# Nanobody replacements against a HicB family antitoxin

The target was a HicB family antitoxin, or possibly one domain of it, from a type II toxin-antitoxin system in an unclassified Mesorhizobium. The site lay along a helical stretch and the strands beside it, extending to the target's C-terminus.

Target sequence: MMDKTAIRLVVFKDGDHYIAQALEVDIAAQGDTPEEASRRLGIALNAEARDAKAEGRNLLDLGPAPETVRVLYEDRVVSREQKMVA

Starting nanobody: QVQLVESGGGLVQAGDSLRLSCAASGLPDSIDAMGWFRQAPGREREFVASIFVNVDFTYGTDSVKGRFAISRDNAKNTMYLQMNSLKPEDTAVYYCAAVENFGGPDDFDYWGQGTQVTVSS

The predicted pose of the binder on its target:
């Protein structure tokens, strides 16, 4: 049984749209609202987690968001969430 | 052989709560989302809520937001729909469903036979 992994999610405004970014895995999504961006990020994370499991990889092997991107996100954060990945 | 079996439906009064269960068996390991749909007589089946299998994300349609909560017990391969503050307009047959490779344009692939929920005023 694999232990659950916590992945932090942040949403920030970028021009006329919103970006949802995972911090521990370099995956992001865009939407016209914070809710849409977060939902699309969930779809991307779910798909990558499924693929990693099927291939015997750890999702975290993709590596974290770049530090420069992380600093930018903290300056413009609309929301922060933490999701558990099985 | 894929089987989705709903339970927990019944007749309740407006304002009451019900918890629906969906017991799944035979699902492919590639299933990555499950959800609830409902269909009232003479109406099209409508989406209620979904949950991803591989991450802890949920989504619910606006008409049930704040009142219904979807959850899943990975160990039991069971999905739940907690329905609070029920209204007569929530009366419908509720179906659980599952999909492989969620993110495509298509409908859910696997469906249960449904459980009736009736809310009287």
């Amino acid at each position: 049984m694999m232990d659950k992994t916590a992945i932090r999610l942040v949403v920030f405004k970028d021009g006329d749209h919103y970006i949802a970014q995972a911090l521990e895995v370099d995956i992001a999504a865009q939407g016209d609202t914070p809710e849409e961006a977060s939902r699309r990020l969930g779809i991307a994370l779910n798909a990558e987690a499924r693929d990693a499991k099927a291939e015997g990889r750890n999702l975290l092997d993709l590596g974290p968001a770049p530090e420069t991107v992380r600093v930018l996100y903290e300056d413009r954060v609309v929301s922060r969430e933490q999701k558990m990945v099985a | 052989q894929v089987q989705l079996v709903e339970s927990g439906g019944g007749l309740v009064q407006a304002g009451d709560s019900l918890r629906l269960s969906c017991a799944a068996s035979g699902l492919p390991d590639s299933i990555d989302a499950m959800g609830w749909f409902r269909q009232a007589p003479g109406r099209e089946r409508e989406f209620v809520a979904s949950i991803f299998v591989n991450v802890d994300f949920t989504y619910g349609t606006d008409s049930v937001k704040g009142r219904f909560a979807i959850s899943r017990d990975n160990a039991k391969n069971t999905m739940y729909l907690q329905m609070n503050s029920l209204k007569p307009e929530d009366t419908a047959v509720y179906y659980c469903a599952a999909v492989e490779n969620f993110g495509g344009p298509d409908d859910f692939d696997y469906w249960g036979q449904g459980t009736q929920v009736t809310v009287s005023s």

Residues are numbered sequentially along each chain, not by an antibody scheme. Nothing was measured in a lab: all structures and effects on binding came from computer prediction. Each mutant was built from and compared with the baseline, meaning the best design so far.

## 1. D32E

Computed binding stayed about level with D32E in CDR1. The longer glutamate kept a backbone hydrogen bond to target Asn46 but lost the aspartate's packing and its salt bridge with target Arg50. That charge pair appeared dispensable, and the starting design remained the baseline.

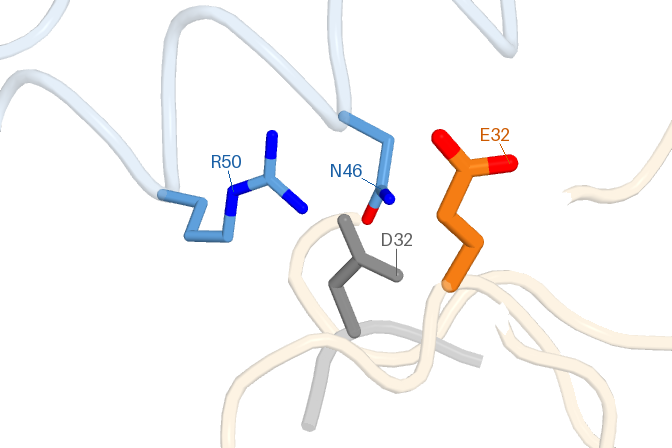
D32E near target Asn46 and Arg50, with the old side chain gray, the new one orange and target residues blue. Only one of the repeated predictions is pictured each time, with dashes for its possible hydrogen bonds; the discussion ignores those that don't recur across predictions.

## 2. F52W/N101L

With F52W in CDR2 and N101L in CDR3, computed binding went down sharply, and no reliable bound arrangement emerged. Phe52 had rested on target Gly42, Ile43 and Asn46, while Asn101 had hydrogen-bonded to target Arg50. Crowding by the larger ring or loss of the polar contact could have been responsible. Both replacements were dropped.

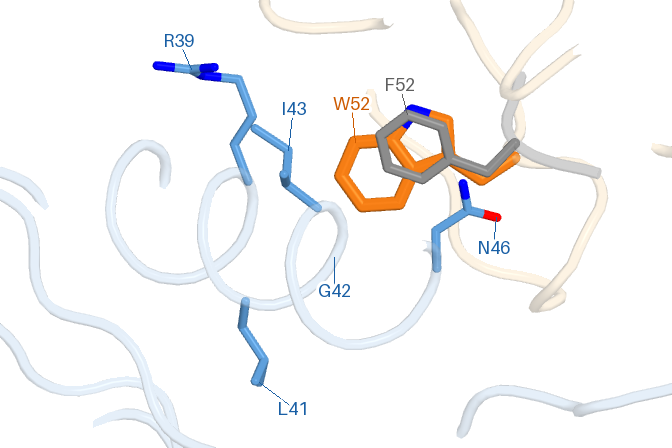
F52W with target Gly42, Ile43 and Asn46.

## 3. N54W

N54W in CDR2 left computed binding essentially unchanged and was not kept. Tryptophan gave up the asparagine's side-chain hydrogen bond to target Asn46, retained the backbone bonds and reached target Lys53. The added packing may have offset the lost bond.

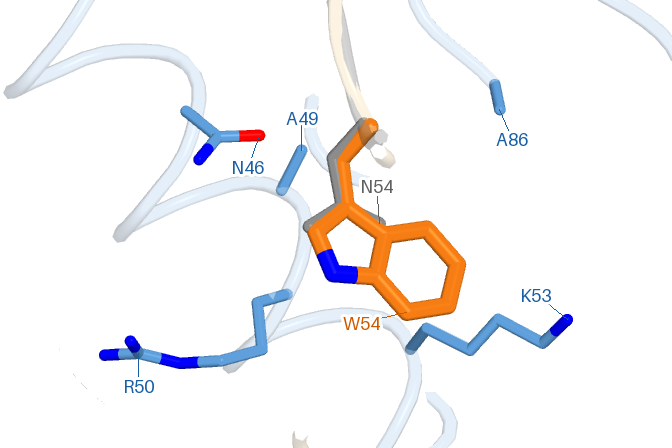
N54W beside target Asn46, Arg50 and Lys53.

## 4. N54W/D56G

Computed binding went up with N54W/D56G, both in CDR2, and this mutant became the baseline. Gly56 lost the aspartate's backbone bonds to target Lys83 and Met84, and the nanobody shifted. Trp54 now lay against target Asn46, Ala49, Arg50 and Lys53, while binder Val55 gained backbone bonds to target Asn46 and Ala86.

Since N54W alone had been neutral, the gain seemed to need the glycine, whose flexibility may have let the loop resettle. D56G was not tested by itself.

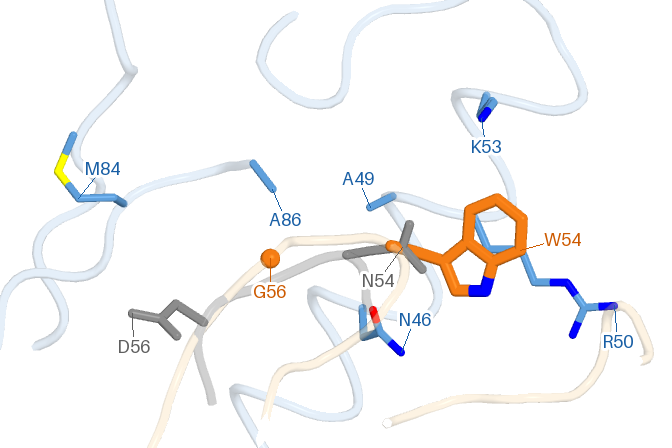
N54W/D56G among target Asn46, Ala49, Arg50, Lys53, Met84 and Ala86.

## 5. W54N/N101E

W54N/N101E sent computed binding down, so neither was retained. The restored Asn54 no longer reached target Lys53, and position 101 had no persistent target contact before or after. Lost tryptophan packing was a plausible cause, though an effect of the added charge could not be excluded.

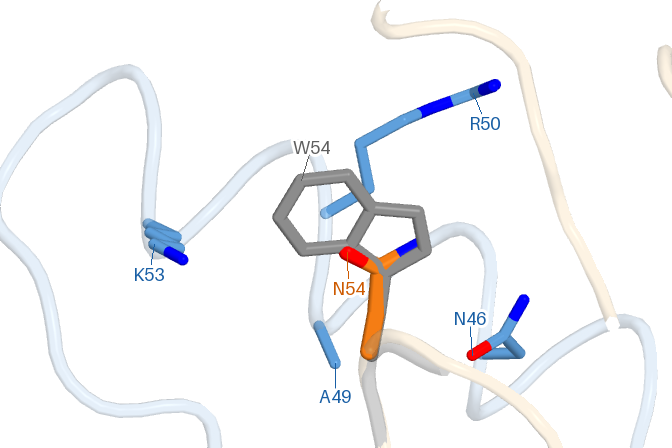
W54N near target Asn46, Ala49, Arg50 and Lys53.

## 6. D32G

Computed binding held steady with D32G, and the baseline stood. Glycine made the same backbone hydrogen bond to target Asn46 as aspartate, suggesting that this CDR1 position contributed mainly through its main chain.

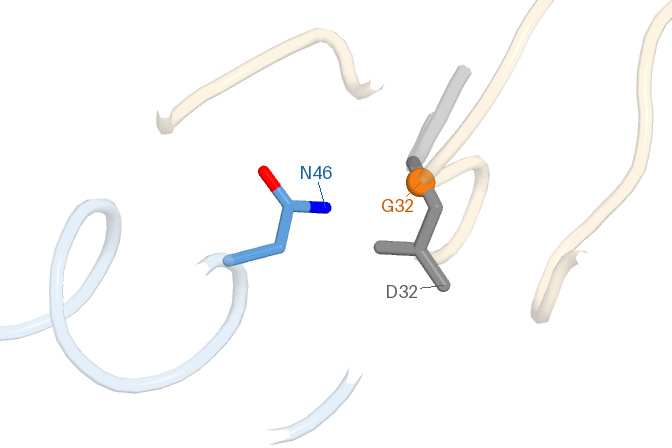
D32G next to target Asn46.

## 7. F102L

F102L in CDR3 raised computed binding and joined N54W/D56G in the baseline. Phenylalanine had only grazed target Ile43, whereas leucine packed against it, and binder Val55 regained contact with target Val85. The smaller, branched side chain probably fitted this hydrophobic spot better than a flat ring.

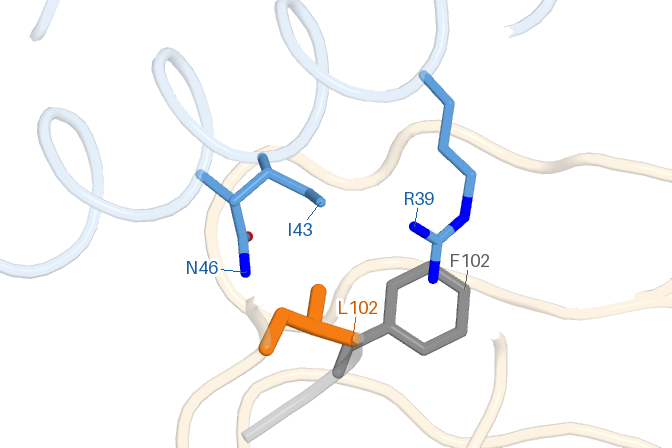
F102L with target Arg39, Ile43 and Asn46.

## 8. G104D/D106N

The CDR3 pair G104D/D106N made no clear difference to computed binding and was set aside. Asn106 lost the aspartate's salt bridge to target Arg39. Where glycine had made little contact, Asp104 paired with target Arg39 and Arg40 but also approached the negative target Glu36. These effects may have cancelled.

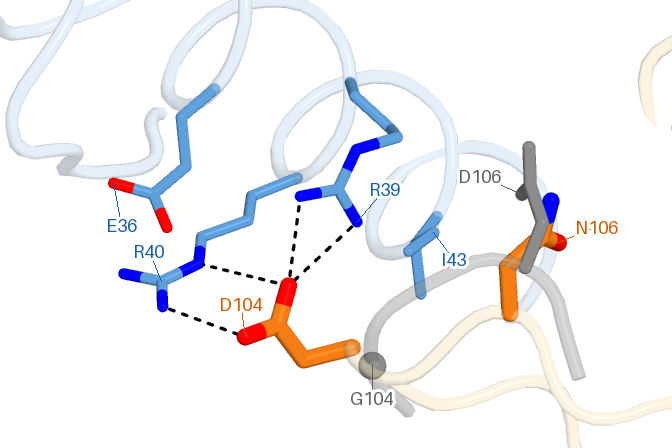
G104D/D106N near target Glu36, Arg39 and Arg40.

## 9. W54D/L102F

Computed binding went down steeply for W54D/L102F, which was discarded. Asp54 formed a salt bridge with target Arg50 and another hydrogen bond to Asn46, but lost the packing on Ala49 and Lys53. Phe102 again only brushed target Ile43. Weaker packing at both positions probably outweighed the polar gains.

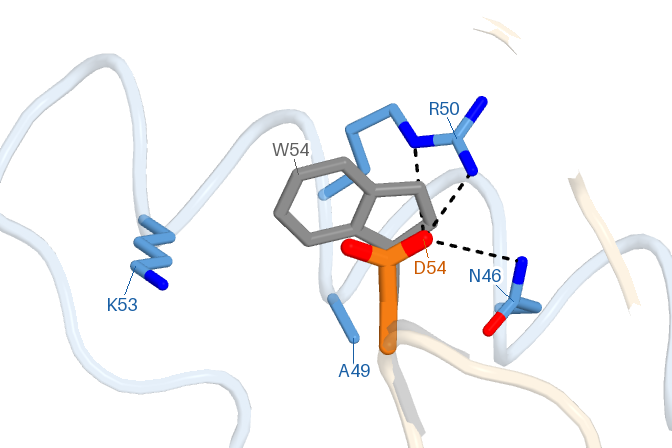
W54D beside target Asn46, Ala49, Arg50 and Lys53.

## 10. V55T

V55T in CDR2 barely moved computed binding, and valine stayed. The similarly shaped threonine lost contact with target Val85 but preserved the packing on target Leu45 and Asn46 and both backbone bonds. A hydroxyl seemed tolerable here, perhaps because the branched shape was preserved.

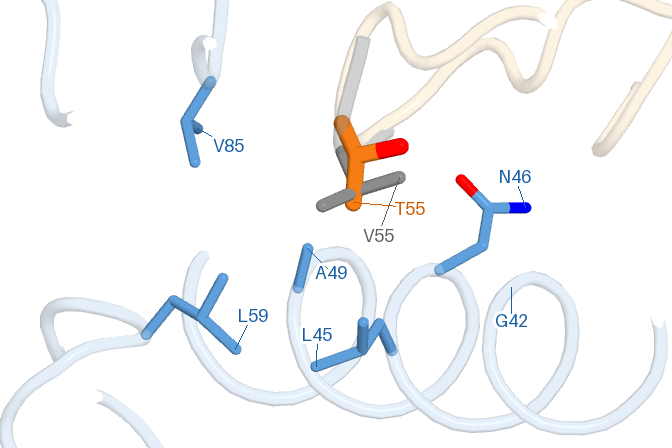
V55T among target Leu45, Asn46 and Val85.

## 11. S30D

Computed binding was about the same after S30D in CDR1, so it was not adopted. Like serine, aspartate only skimmed target Arg50, and the opposite charges formed no salt bridge.

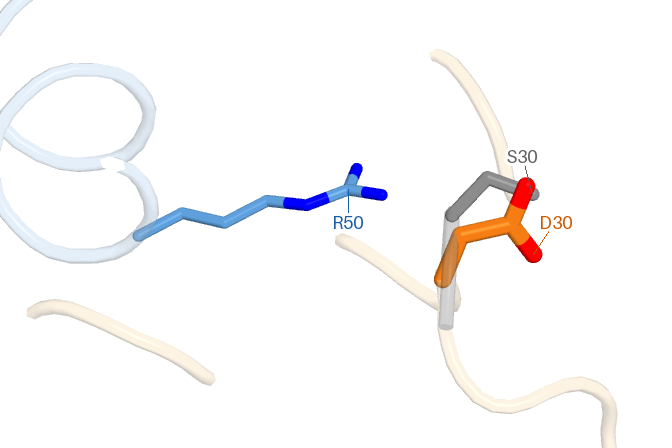
S30D near target Arg50.

## 12. D106W

D106W also left computed binding level and was not carried forward. Tryptophan lay against target Arg39 in place of the aspartate's salt bridge. Arginine can accommodate either an acid or an aromatic ring, and neither showed an advantage here.

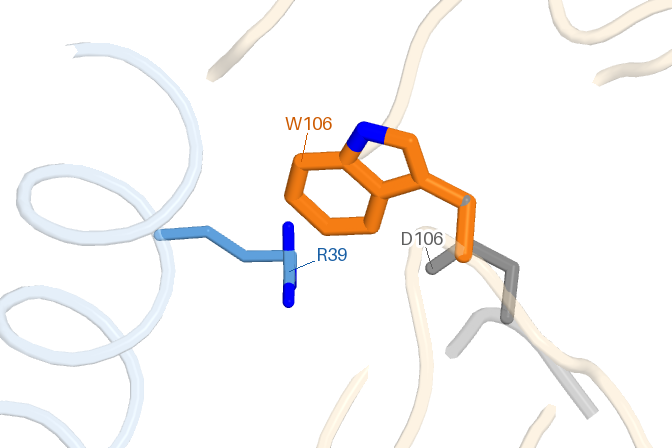
D106W with target Arg39.

## 13. W54D/G104D

Under W54D/G104D, computed binding went down, and the baseline was unchanged. Asp54 again traded packing on target Ala49 and Lys53 for polar contacts. This time Asp104 found no lasting partner, which made position 54 the likelier cause.

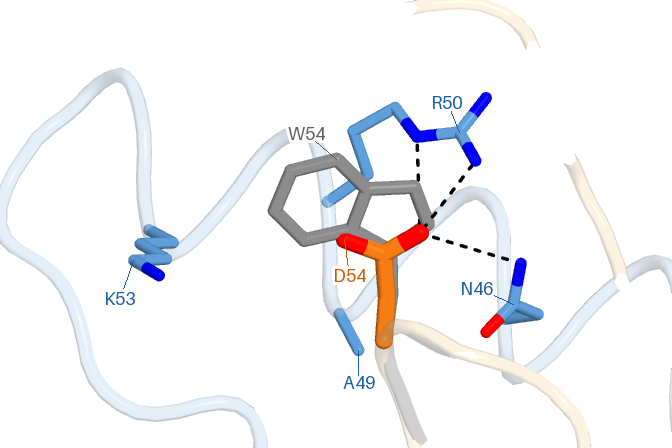
W54D with target Asn46, Ala49, Arg50 and Lys53.

## 14. D32E/G104D

D32E/G104D had little effect on computed binding, and neither replacement was kept. Glu32 held the backbone bond to target Asn46 but lost the salt bridge that Asp32 made with target Arg50 in this baseline. Asp104 again made no stable contact, so neither acid found a charged partner.

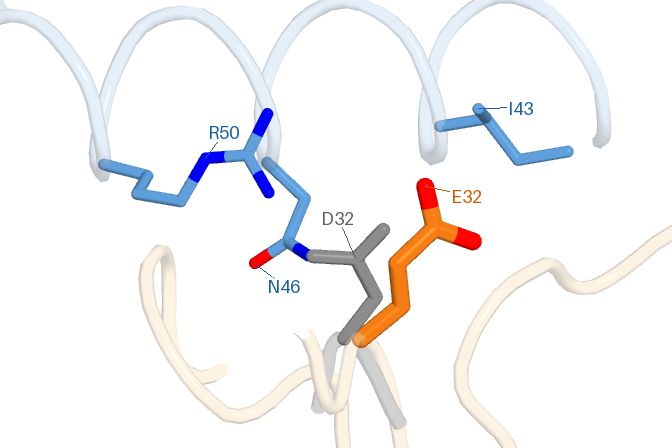
D32E near target Ile43, Asn46 and Arg50.

## 15. W54D

On its own, W54D lowered computed binding, and tryptophan was retained. The salt bridge to target Arg50 and the extra hydrogen bond to Asn46 evidently did not make up for lost contact with Ala49 and Lys53. The larger fall with W54D/L102F suggested that restoring Phe102 had carried its own cost.

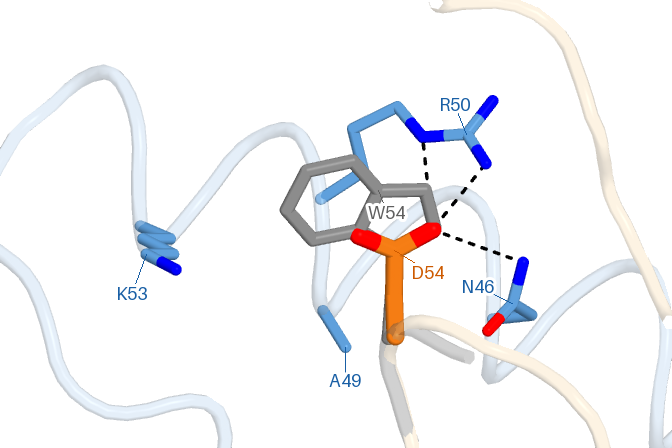
W54D alone, near target Asn46, Ala49, Arg50 and Lys53.

## 16. F57E

Computed binding went down drastically with F57E in CDR2, leaving no dependable model of the complex, and the replacement was dropped. Phe57 had packed against target Leu9, Gly42, Leu45, Lys83, Met84 and Val85. A charged glutamate was probably a poor occupant of this largely hydrophobic patch between helix and strands.

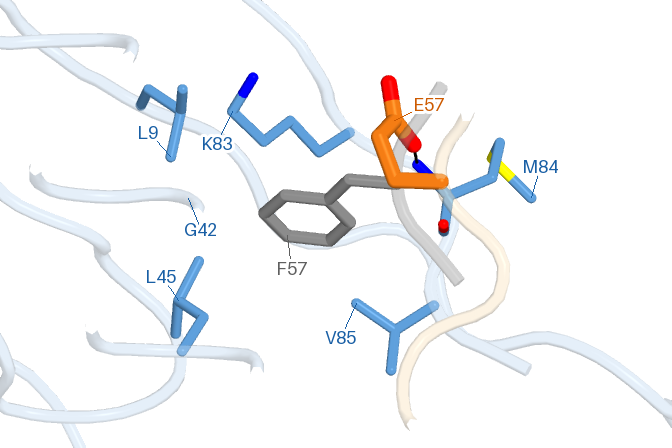
F57E among target Leu9, Gly42, Leu45, Lys83, Met84 and Val85.

## The final design

The best design was mutant 7, carrying N54W/D56G/F102L. Its computed binding was far above that of the start, although the predicted interface was only moderately confident.

Final nanobody: QVQLVESGGGLVQAGDSLRLSCAASGLPDSIDAMGWFRQAPGREREFVASIFVWVGFTYGTDSVKGRFAISRDNAKNTMYLQMNSLKPEDTAVYYCAAVENLGGPDDFDYWGQGTQVTVSS

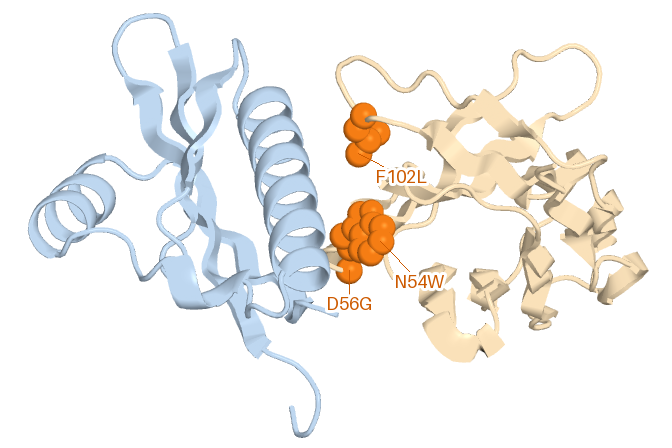
The final complex, with the target pale blue, the binder pale orange and side chains that differ from the start as orange spheres.

## What the predictions favored

CDR2 carried most of the modelled interface. The predictions favored binder Phe57 in the hydrophobic patch around target Leu9 and Leu45, and Trp54 along target Ala49, Arg50 and Lys53, accompanied by Gly56. Binder position 55 accepted valine or threonine, with its backbone bonded to target Asn46 and Ala86. Binder Phe52 covered target Gly42, Ile43 and Asn46, though its role was never isolated. In CDR3, leucine at 102 suited target Ile43 better than phenylalanine.

Binder positions 30, 32, 104 and 106 tolerated the replacements tried, and salt bridges to the target's arginines brought no clear gain in computed binding. The predictions argued against glutamate at 57, aspartate at 54, and the pairs F52W/N101L and W54N/N101E. Overall, they favored well-fitted hydrophobic and aromatic packing, supported by backbone hydrogen bonds, over added charge.